# An antibody Fv at the strand and helices of a LysR substrate-binding domain

The surface this antibody covers consists of a β-strand, the loop that follows it and the neighbouring helices, with hydrophobic side chains flanked by acidic ones. It belongs to a LysR substrate-binding domain-containing protein from Rhodobacterales. All structures here are modelled, so every effect on binding is a prediction rather than a measurement.

Target sequence: MSVEKVIDISISSNFHEFIPSAILRLQYIFPNIKIEVTAEGLTAFGTLEADVPKFEREVIYQIYREKIFHETLPLRQSLYQMLAL

Starting Fv: VH: QVQLVQSGAEVKKPGASVKVSCRASGYIFNRHRISWVRQAPGQGLEWMGWIDPDDGETDYSQKLQGRVTMTTDTSTNTVYMELRTLQSDDTAVYYCARDKPFYLGFYRRYNIDVWGQGTTVTVSS VL: DVVMTQSPLSLPVTLGQPASISCRSSQSLVDDFGEIFLNWFQQGPGQSPRRLIYKGSHRASGVPDRFSGSGSGTDFTLKISRVEAEDVGVYYCMQNFQTPYTFGGGTKVEIK

Modelled complex:
Amino acid sequence: MSVEKVIDISISSNFHEFIPSAILRLQYIFPNIKIEVTAEGLTAFGTLEADVPKFEREVIYQIYREKIFHETLPLRQSLYQMLAL
Amino acid sequence: QVQLVQSGAEVKKPGASVKVSCRASGYIFNRHRISWVRQAPGQGLEWMGWIDPDDGETDYSQKLQGRVTMTTDTSTNTVYMELRTLQSDDTAVYYCARDKPFYLGFYRRYNIDVWGQGTTVTVSS
Amino acid sequence: DVVMTQSPLSLPVTLGQPASISCRSSQSLVDDFGEIFLNWFQQGPGQSPRRLIYKGSHRASGVPDRFSGSGSGTDFTLKISRVEAEDVGVYYCMQNFQTPYTFGGGTKVEIK
């Protein structure tokens, strides 16, 4: 266990809808970190073994990944149908 | 709780320099920028520049380029703003303000959210 | 530099009545993602500014819901639905779309 930290991450409103889905993945990746949705984005509480910048990058990545996954869904569904998957 | 506590009032003569400190608490110091904003008596607000404590990067307003220097001391969570070659029209209240990052995809933008109490600097002969 | 123009410069209001403050920018404050880079600050007499509204319409923590921000592009409005005695002070809009950050000239709200 390392230092307890409170991490406040502000996210553009355009990405807020993807935060809940990203949190599900983040809780798996960081099981000892409690993450709560806030009006500006999210707040994380807990003990980090890695530095704060690494945690922030992972949060940003997971949110962006959810947005891209959501936005490409129609194309991916069309491709799956063409490949009879 | 996020707090920015500034050094006390200063009285200076024209041609001198002033160095104002801004001590931050209640957040992760090197993950946020500090902007400096000044307000001449009875006037509006004028942005002076920001400093990023993570790497010491700065952006100064063109009006003050060459006269202003911002530095940090990460061991004390303190930002310093030094204004040189003072003139009477530099008389103002000087504020530090936290410039908080927010993320637009992978891009980082900033916005001022918390202000210090202000430091009065009076330049008189 | 982005020029910010506020009106009115002085706004005497009757206690309990609405107030409206206008802010215009010399260029759009909306980026390609639709994010709005316009903020409102309140400065009480002898006090430092405090954040009221960010991103055009989002109330900062602890700001009463009688304050609201609206607008997009170049035209923005701060509204106070019912002015209270503690609302006296100067209100500033600020753009953070690009550096240098620039402020409107301020609107002094007074109880008449």

Numbering runs sequentially along each chain, without an antibody scheme. Binder residues are marked heavy or light; all others are the target's.

In the starting design, which is the first reference, heavy Tyr103 of CDR-H3 pairs its backbone with Ser10 and Ser12, while heavy Phe106 lies against a helix. Heavy Arg31 of CDR-H1 reaches Glu56, and CDR-L1 meets the stretch from Ser12 to Asn14. Each design is made from the reference, the best so far, and compared with it.

## The acidic flanks and the helical face

Heavy N111E, in CDR-H3, ranks level with the reference and is not kept. The asparagine has no steady partner, whereas the glutamate brings a negative charge near Glu40. Elsewhere, heavy Lys100 loses its salt bridge to Asp8 and heavy Ile28 leaves Val52, while heavy Tyr103 gains packing against Glu56. Any repulsion appears to be mild or offset.

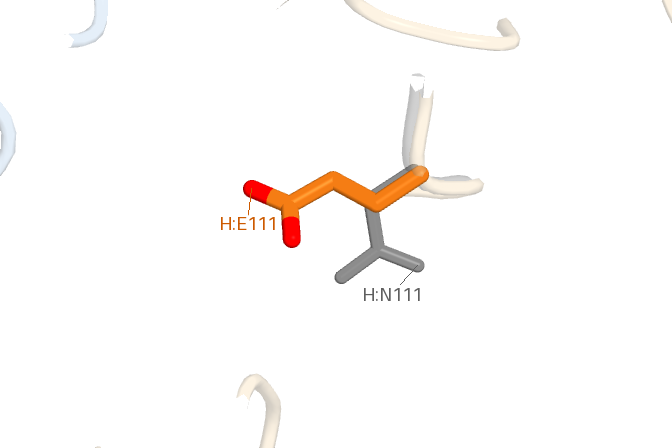
Heavy N111E, with the old side chain gray and the new one orange; target residues, blue in close-ups, are too distant to appear here. Only one of the repeated predictions is pictured each time, with dashes for its possible hydrogen bonds; a bond that most other predictions lack is treated as absent in the text.

Heavy R31H with heavy F106G ranks far lower. In the reference, the arginine rests on Pro53 and forms a salt bridge with Glu56, and the phenylalanine covers Ile60, Tyr61 and Tyr64. Histidine is shorter and mostly neutral, and glycine offers no side chain. The design cannot be placed reliably on the target, and either loss could be responsible.

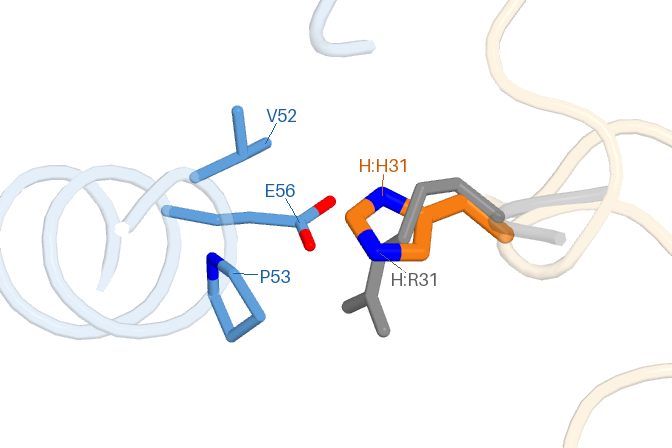
Heavy R31H beside target Val52, Pro53 and Glu56.

The design combining heavy L104P and heavy F106I underperforms in silico. The leucine originally lies against Ser12 and the phenylalanine against the helix, but where their replacements sit is uncertain. Proline may constrain the loop unfavourably, and branched isoleucine may fit less well than a flat ring; the effects cannot be separated.

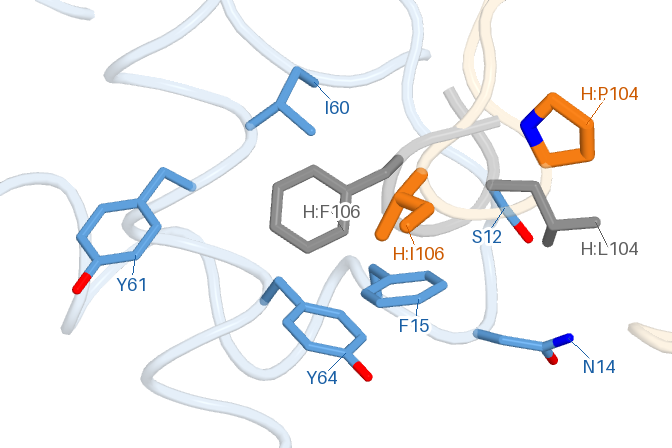
Heavy L104P and F106I with target Ser12, Asn14, Phe15, Ile60, Tyr61 and Tyr64.

## Asn14 and the groove between strand and helix

Light G34Y, in CDR-L1, leaves the ranking essentially unchanged, and the reference stands. Glycine only grazes Asn14, and tyrosine finds no lasting partner. There seems to be room for a ring here, but little for it to grip.

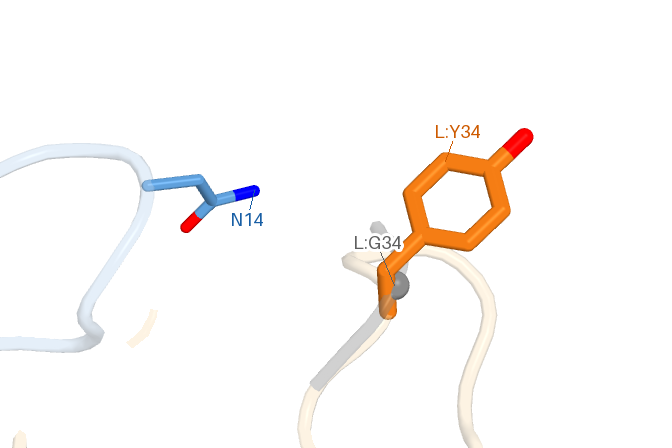
Light G34Y near target Asn14.

With heavy Y103R and light F33V together, the Fv is predicted to bind far worse. The tyrosine side chain normally sits among Ile9, Ile11 and Ile60 and hydrogen-bonds to Glu56, while the backbone of light Phe33 bonds to Asn14. No dependable arrangement emerges for the new design. A charge among isoleucines is plausibly costly, although the light-chain change may contribute.

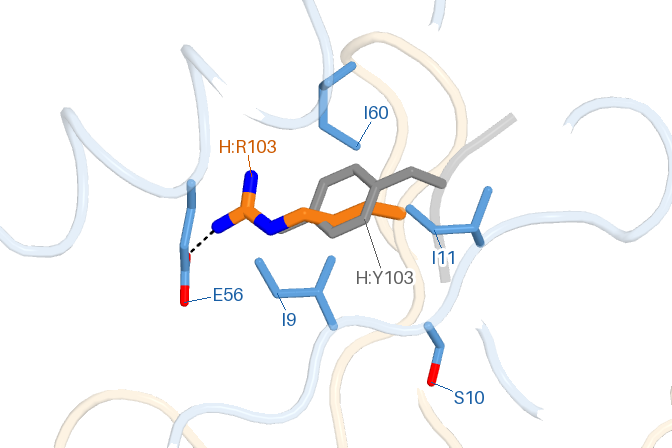
Heavy Y103R among target Ile9, Ser10, Ile11, Glu56 and Ile60.

Heavy Y103K alone also ranks far lower. Its placement is unresolved, but replacing the tyrosine evidently suffices for a large drop. Lysine could in principle pair with Glu56, yet its thin, flexible chain is probably a poor substitute for a ring against the isoleucines.

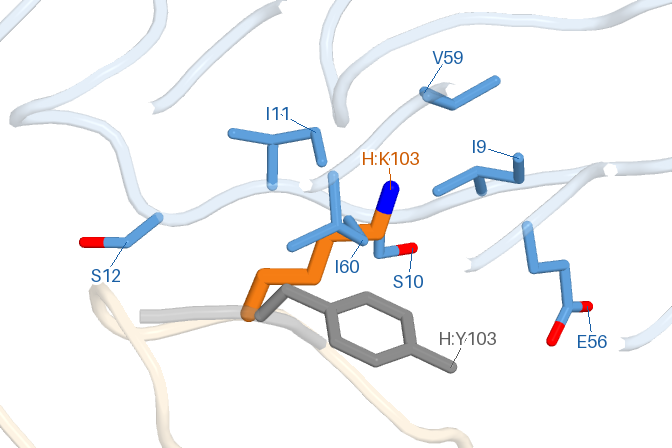
Heavy Y103K, laid onto the reference pose, with target Ile9, Ser10, Ile11, Ser12, Glu56, Val59 and Ile60.

Heavy Y103L underperforms by a wide margin in silico. Again the complex has no trustworthy geometry. Leucine is hydrophobic and uncharged, so buried charge cannot be the whole explanation at this position. The groove seems to favor tyrosine's combination of a flat ring for the isoleucines and a hydroxyl that reaches Glu56.

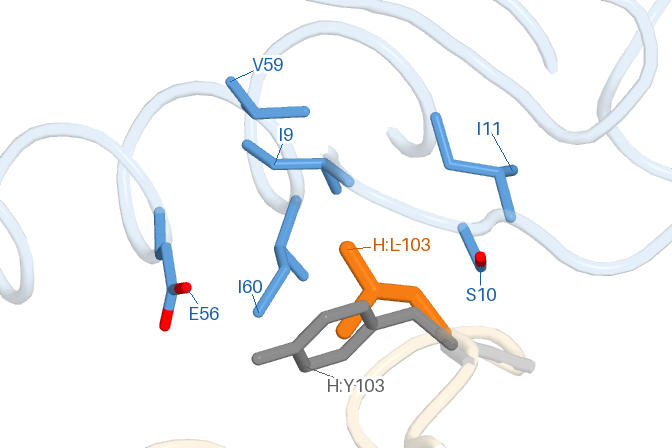
Heavy Y103L with target Ile9, Ser10, Ile11, Glu56, Val59 and Ile60.

## From Ser10 to Phe15

Heavy F102Y ranks higher and becomes the reference. Phenylalanine lies on Ser10, and tyrosine extends that contact to Ser12. New packing also appears between heavy Arg31 and Ile7, heavy Tyr103 and Glu56, and light Phe33 and Phe15. Heavy Ile28 leaves Val52, and the salt bridges from heavy Lys100 to Asp8 and light Arg51 to Glu40 disappear. The gain may reflect this wider resettling more than the hydroxyl itself.

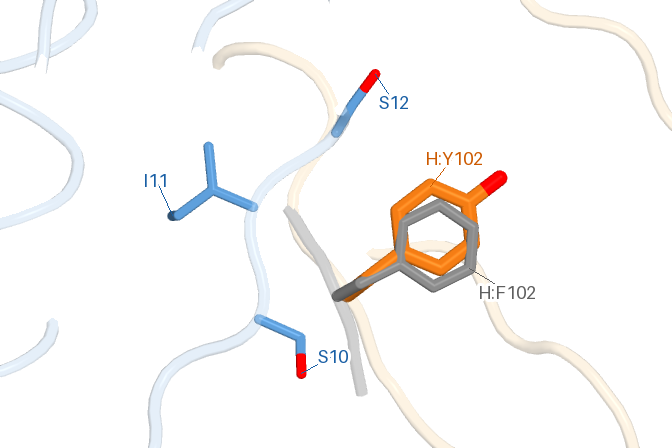
Heavy F102Y against target Ser10, Ile11 and Ser12.

Pairing light E35T with light Y54R gives a design predicted to bind much worse. In the reference, the glutamate hydrogen-bonds to Ser12 and Asn14, and the framework tyrosine merely brushes Glu40. Threonine may be too short to preserve those bonds, whatever attraction arginine offers Glu40. With the pose uncertain and neither change tested alone, the cause stays open.

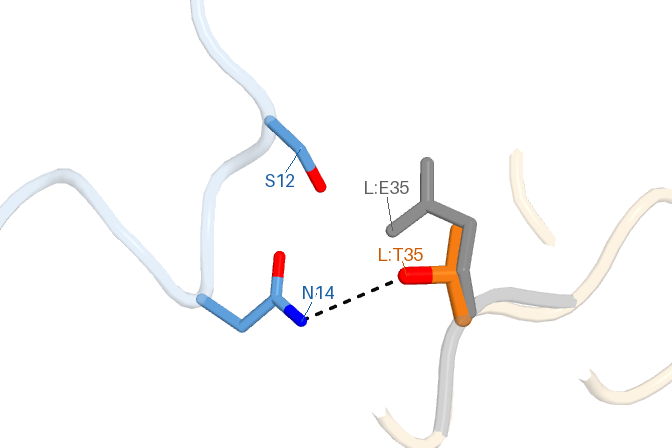
Light E35T beside target Ser12 and Asn14.

Heavy G105F ranks far below the reference. The glycine sits just within reach of Phe15, Ile60 and Tyr64, which might look like an invitation to add a hydrophobic ring. However, the design finds no convincing fit. The space may be too tight, or the loop may need backbone angles that glycine adopts most easily.

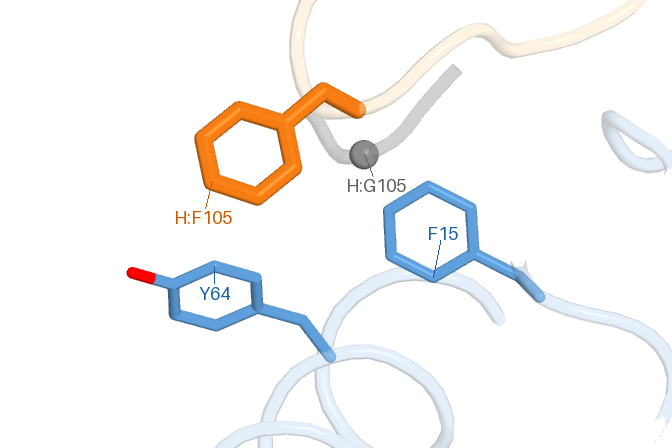
Heavy G105F with target Phe15 and Tyr64.

Light F33V, now on its own, is predicted to bind worse. The backbone hydrogen bond to Asn14 survives, but packing against Phe15 is lost. The smaller valine probably cannot span the distance that the aromatic ring covers.

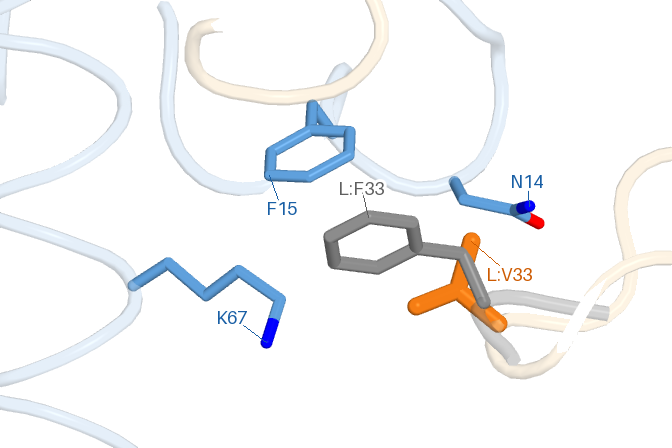
Light F33V near target Asn14, Phe15 and Lys67.

Together, heavy P101T and heavy L104D outperform the reference in silico, and both are carried forward. Threonine, like proline, only skims Ser10, and aspartate lies on Ser12 as leucine does, while heavy Tyr103 loses its contact with Ile11. These contacts do not explain the gain. Removing proline may relax the loop, and aspartate may suit a serine neighbour, but neither change can be credited alone.

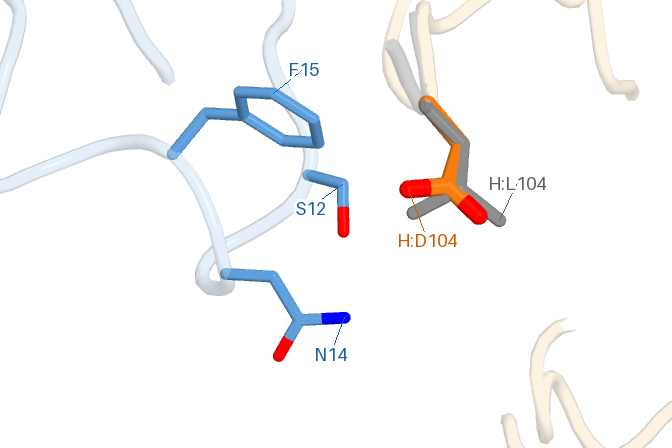
Heavy L104D with target Ser12, Asn14 and Phe15.

On this new reference, heavy G105Y ranks far lower. Where glycine makes only glancing contact, tyrosine presses against Phe15 and Tyr64 and hydrogen-bonds to Asn14. Added contacts therefore need not improve a design. As with phenylalanine here, crowding or loop strain may outweigh what the ring supplies.

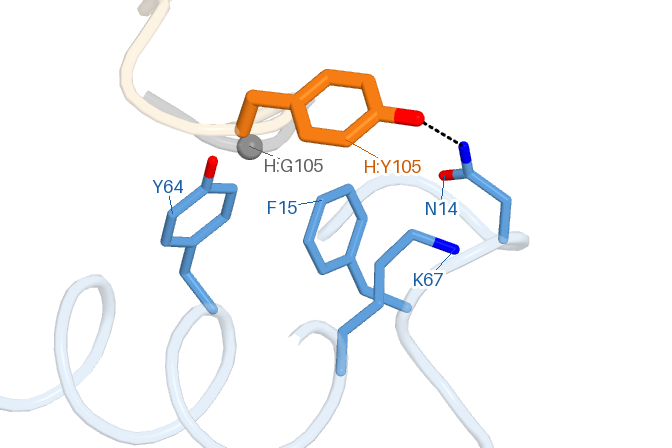
Heavy G105Y among target Asn14, Phe15, Tyr64 and Lys67.

## CDR-H1 at Ile7 and Glu56

Heavy R31V is predicted to bind far worse. Arginine lies along Ile7 and ends in a salt bridge with Glu56, whereas valine keeps no steady contact. The short, neutral side chain seems to forfeit both reach and charge pairing.

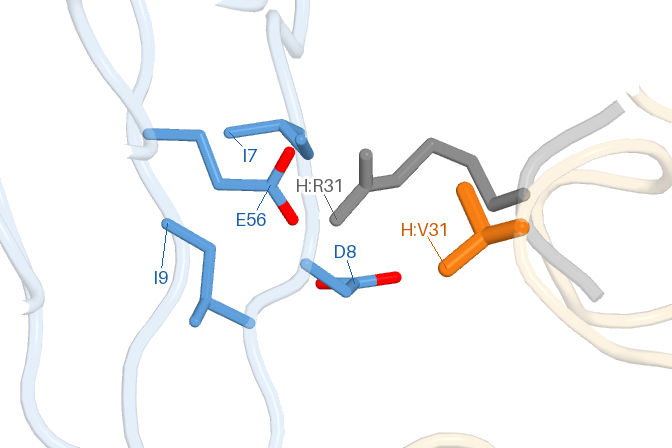
Heavy R31V with target Ile7, Asp8, Ile9 and Glu56.

Heavy R31Y also underperforms in silico, though less severely. Tyrosine retains the Ile7 contact and adds Val52, and light Arg51 regains its salt bridge to Glu40, but the bridge to Glu56 is gone. Packing apparently compensates only in part for the missing charge.

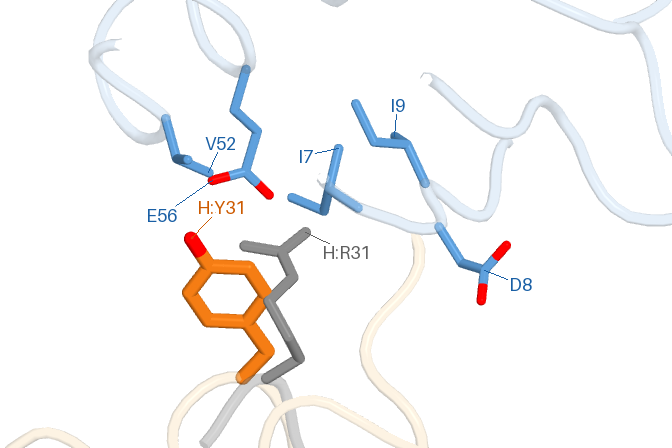
Heavy R31Y with target Ile7, Asp8, Ile9, Val52 and Glu56.

## CDR-H3 along the strand

The design carrying heavy Y102L ranks lower. Leucine stays on Ser10 but touches Ile11 in place of Ser12, and heavy Arg31 loses its packing on Ile7. A flat ring may cover the serines better than a branched side chain does.

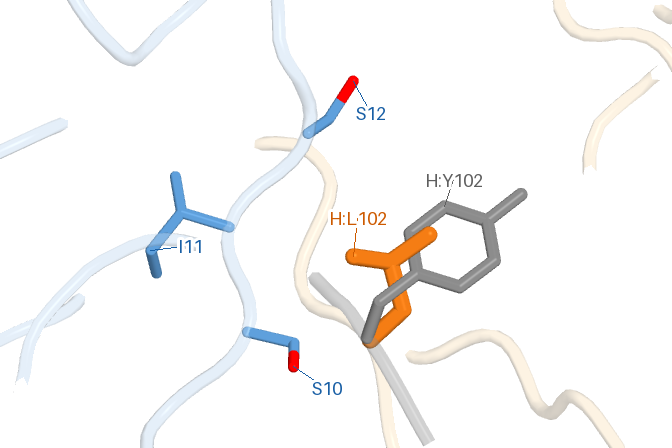
Heavy Y102L against target Ser10, Ile11 and Ser12.

Heavy Y102F, which restores the starting residue, is predicted to bind better and becomes the reference. Phenylalanine covers Ser10 and Ser12 just as tyrosine does, so the contacts offer no explanation. Since the opposite change ranks higher in the starting loop, the preference may depend on the neighbours, now heavy Thr101 and heavy Asp104.

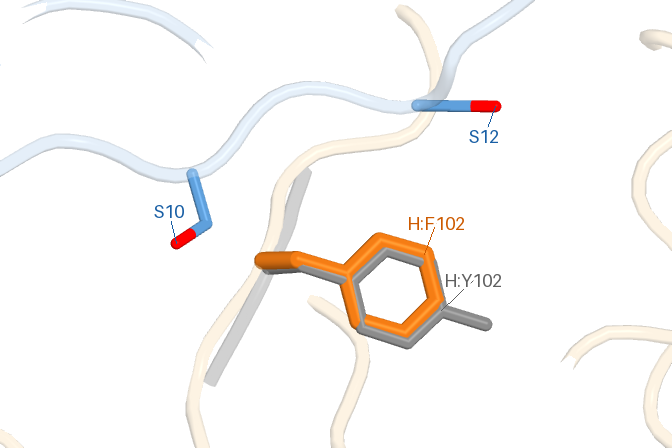
Heavy Y102F against target Ser10 and Ser12.

Heavy Y103S ranks far lower. Serine preserves the backbone pairing with Ser10 and Ser12 and still touches Ile60, but gives up packing on Ile9 and Glu56 and the hydrogen bond to Glu56. Light Glu35 also loses its bond to Ser12. Backbone pairing appears insufficient without the ring and its distant hydroxyl.

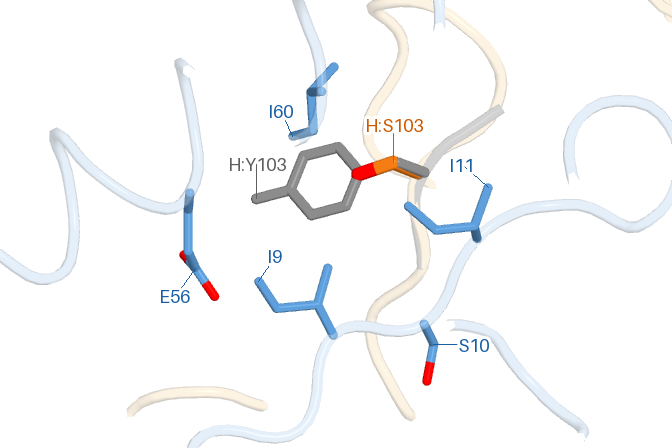
Heavy Y103S with target Ile9, Ser10, Ile11, Glu56 and Ile60.

## The interface as a whole

The best design overall is the one produced by heavy Y102F. It differs from the start only by heavy P101T and heavy L104D, yet ranks far higher, and its interface is modelled with confidence.

Final Fv: VH: QVQLVQSGAEVKKPGASVKVSCRASGYIFNRHRISWVRQAPGQGLEWMGWIDPDDGETDYSQKLQGRVTMTTDTSTNTVYMELRTLQSDDTAVYYCARDKTFYDGFYRRYNIDVWGQGTTVTVSS VL: DVVMTQSPLSLPVTLGQPASISCRSSQSLVDDFGEIFLNWFQQGPGQSPRRLIYKGSHRASGVPDRFSGSGSGTDFTLKISRVEAEDVGVYYCMQNFQTPYTFGGGTKVEIK

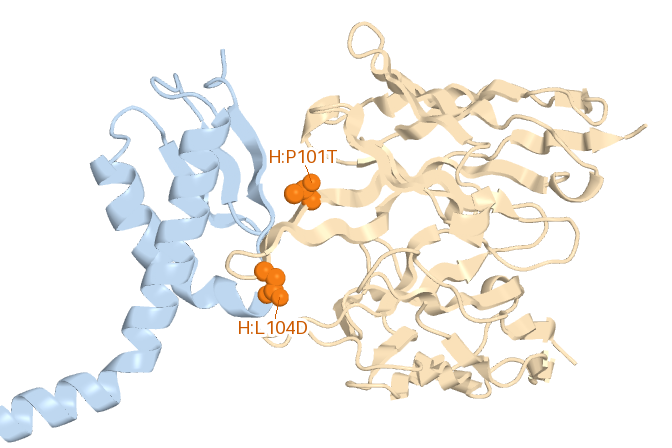
The whole final complex, with the target pale blue, the binder pale orange and the side chains that differ from the start as orange spheres.

The predictions favor a CDR-H3 that pairs its backbone with Ser10 and Ser12 and sets heavy Tyr103 against Ile9 and Ile60, hydrogen-bonded to Glu56. Beside it, they favor an aromatic ring at heavy position 102, phenylalanine in the final loop, and glycine at heavy position 105. Heavy Thr101 and heavy Asp104 are favored as a pair, with the aspartate hydrogen-bonding to Ser12 in the final model.

Around this core, the preferred side chains are a long, positive heavy Arg31, which meets Ile7, the Asp8 backbone and Glu56, and an aromatic light Phe33 against Phe15 and Tyr64. Heavy Phe106 on Tyr64 and light Glu35 at Ser12 also seem worth keeping, although that evidence comes only from paired changes.

The changes to avoid, on these predictions, are charged, aliphatic or small replacements for heavy Tyr103, bulky rings in place of heavy Gly105, neutral replacements for heavy Arg31, and branched aliphatic side chains in place of heavy Phe102 or light Phe33.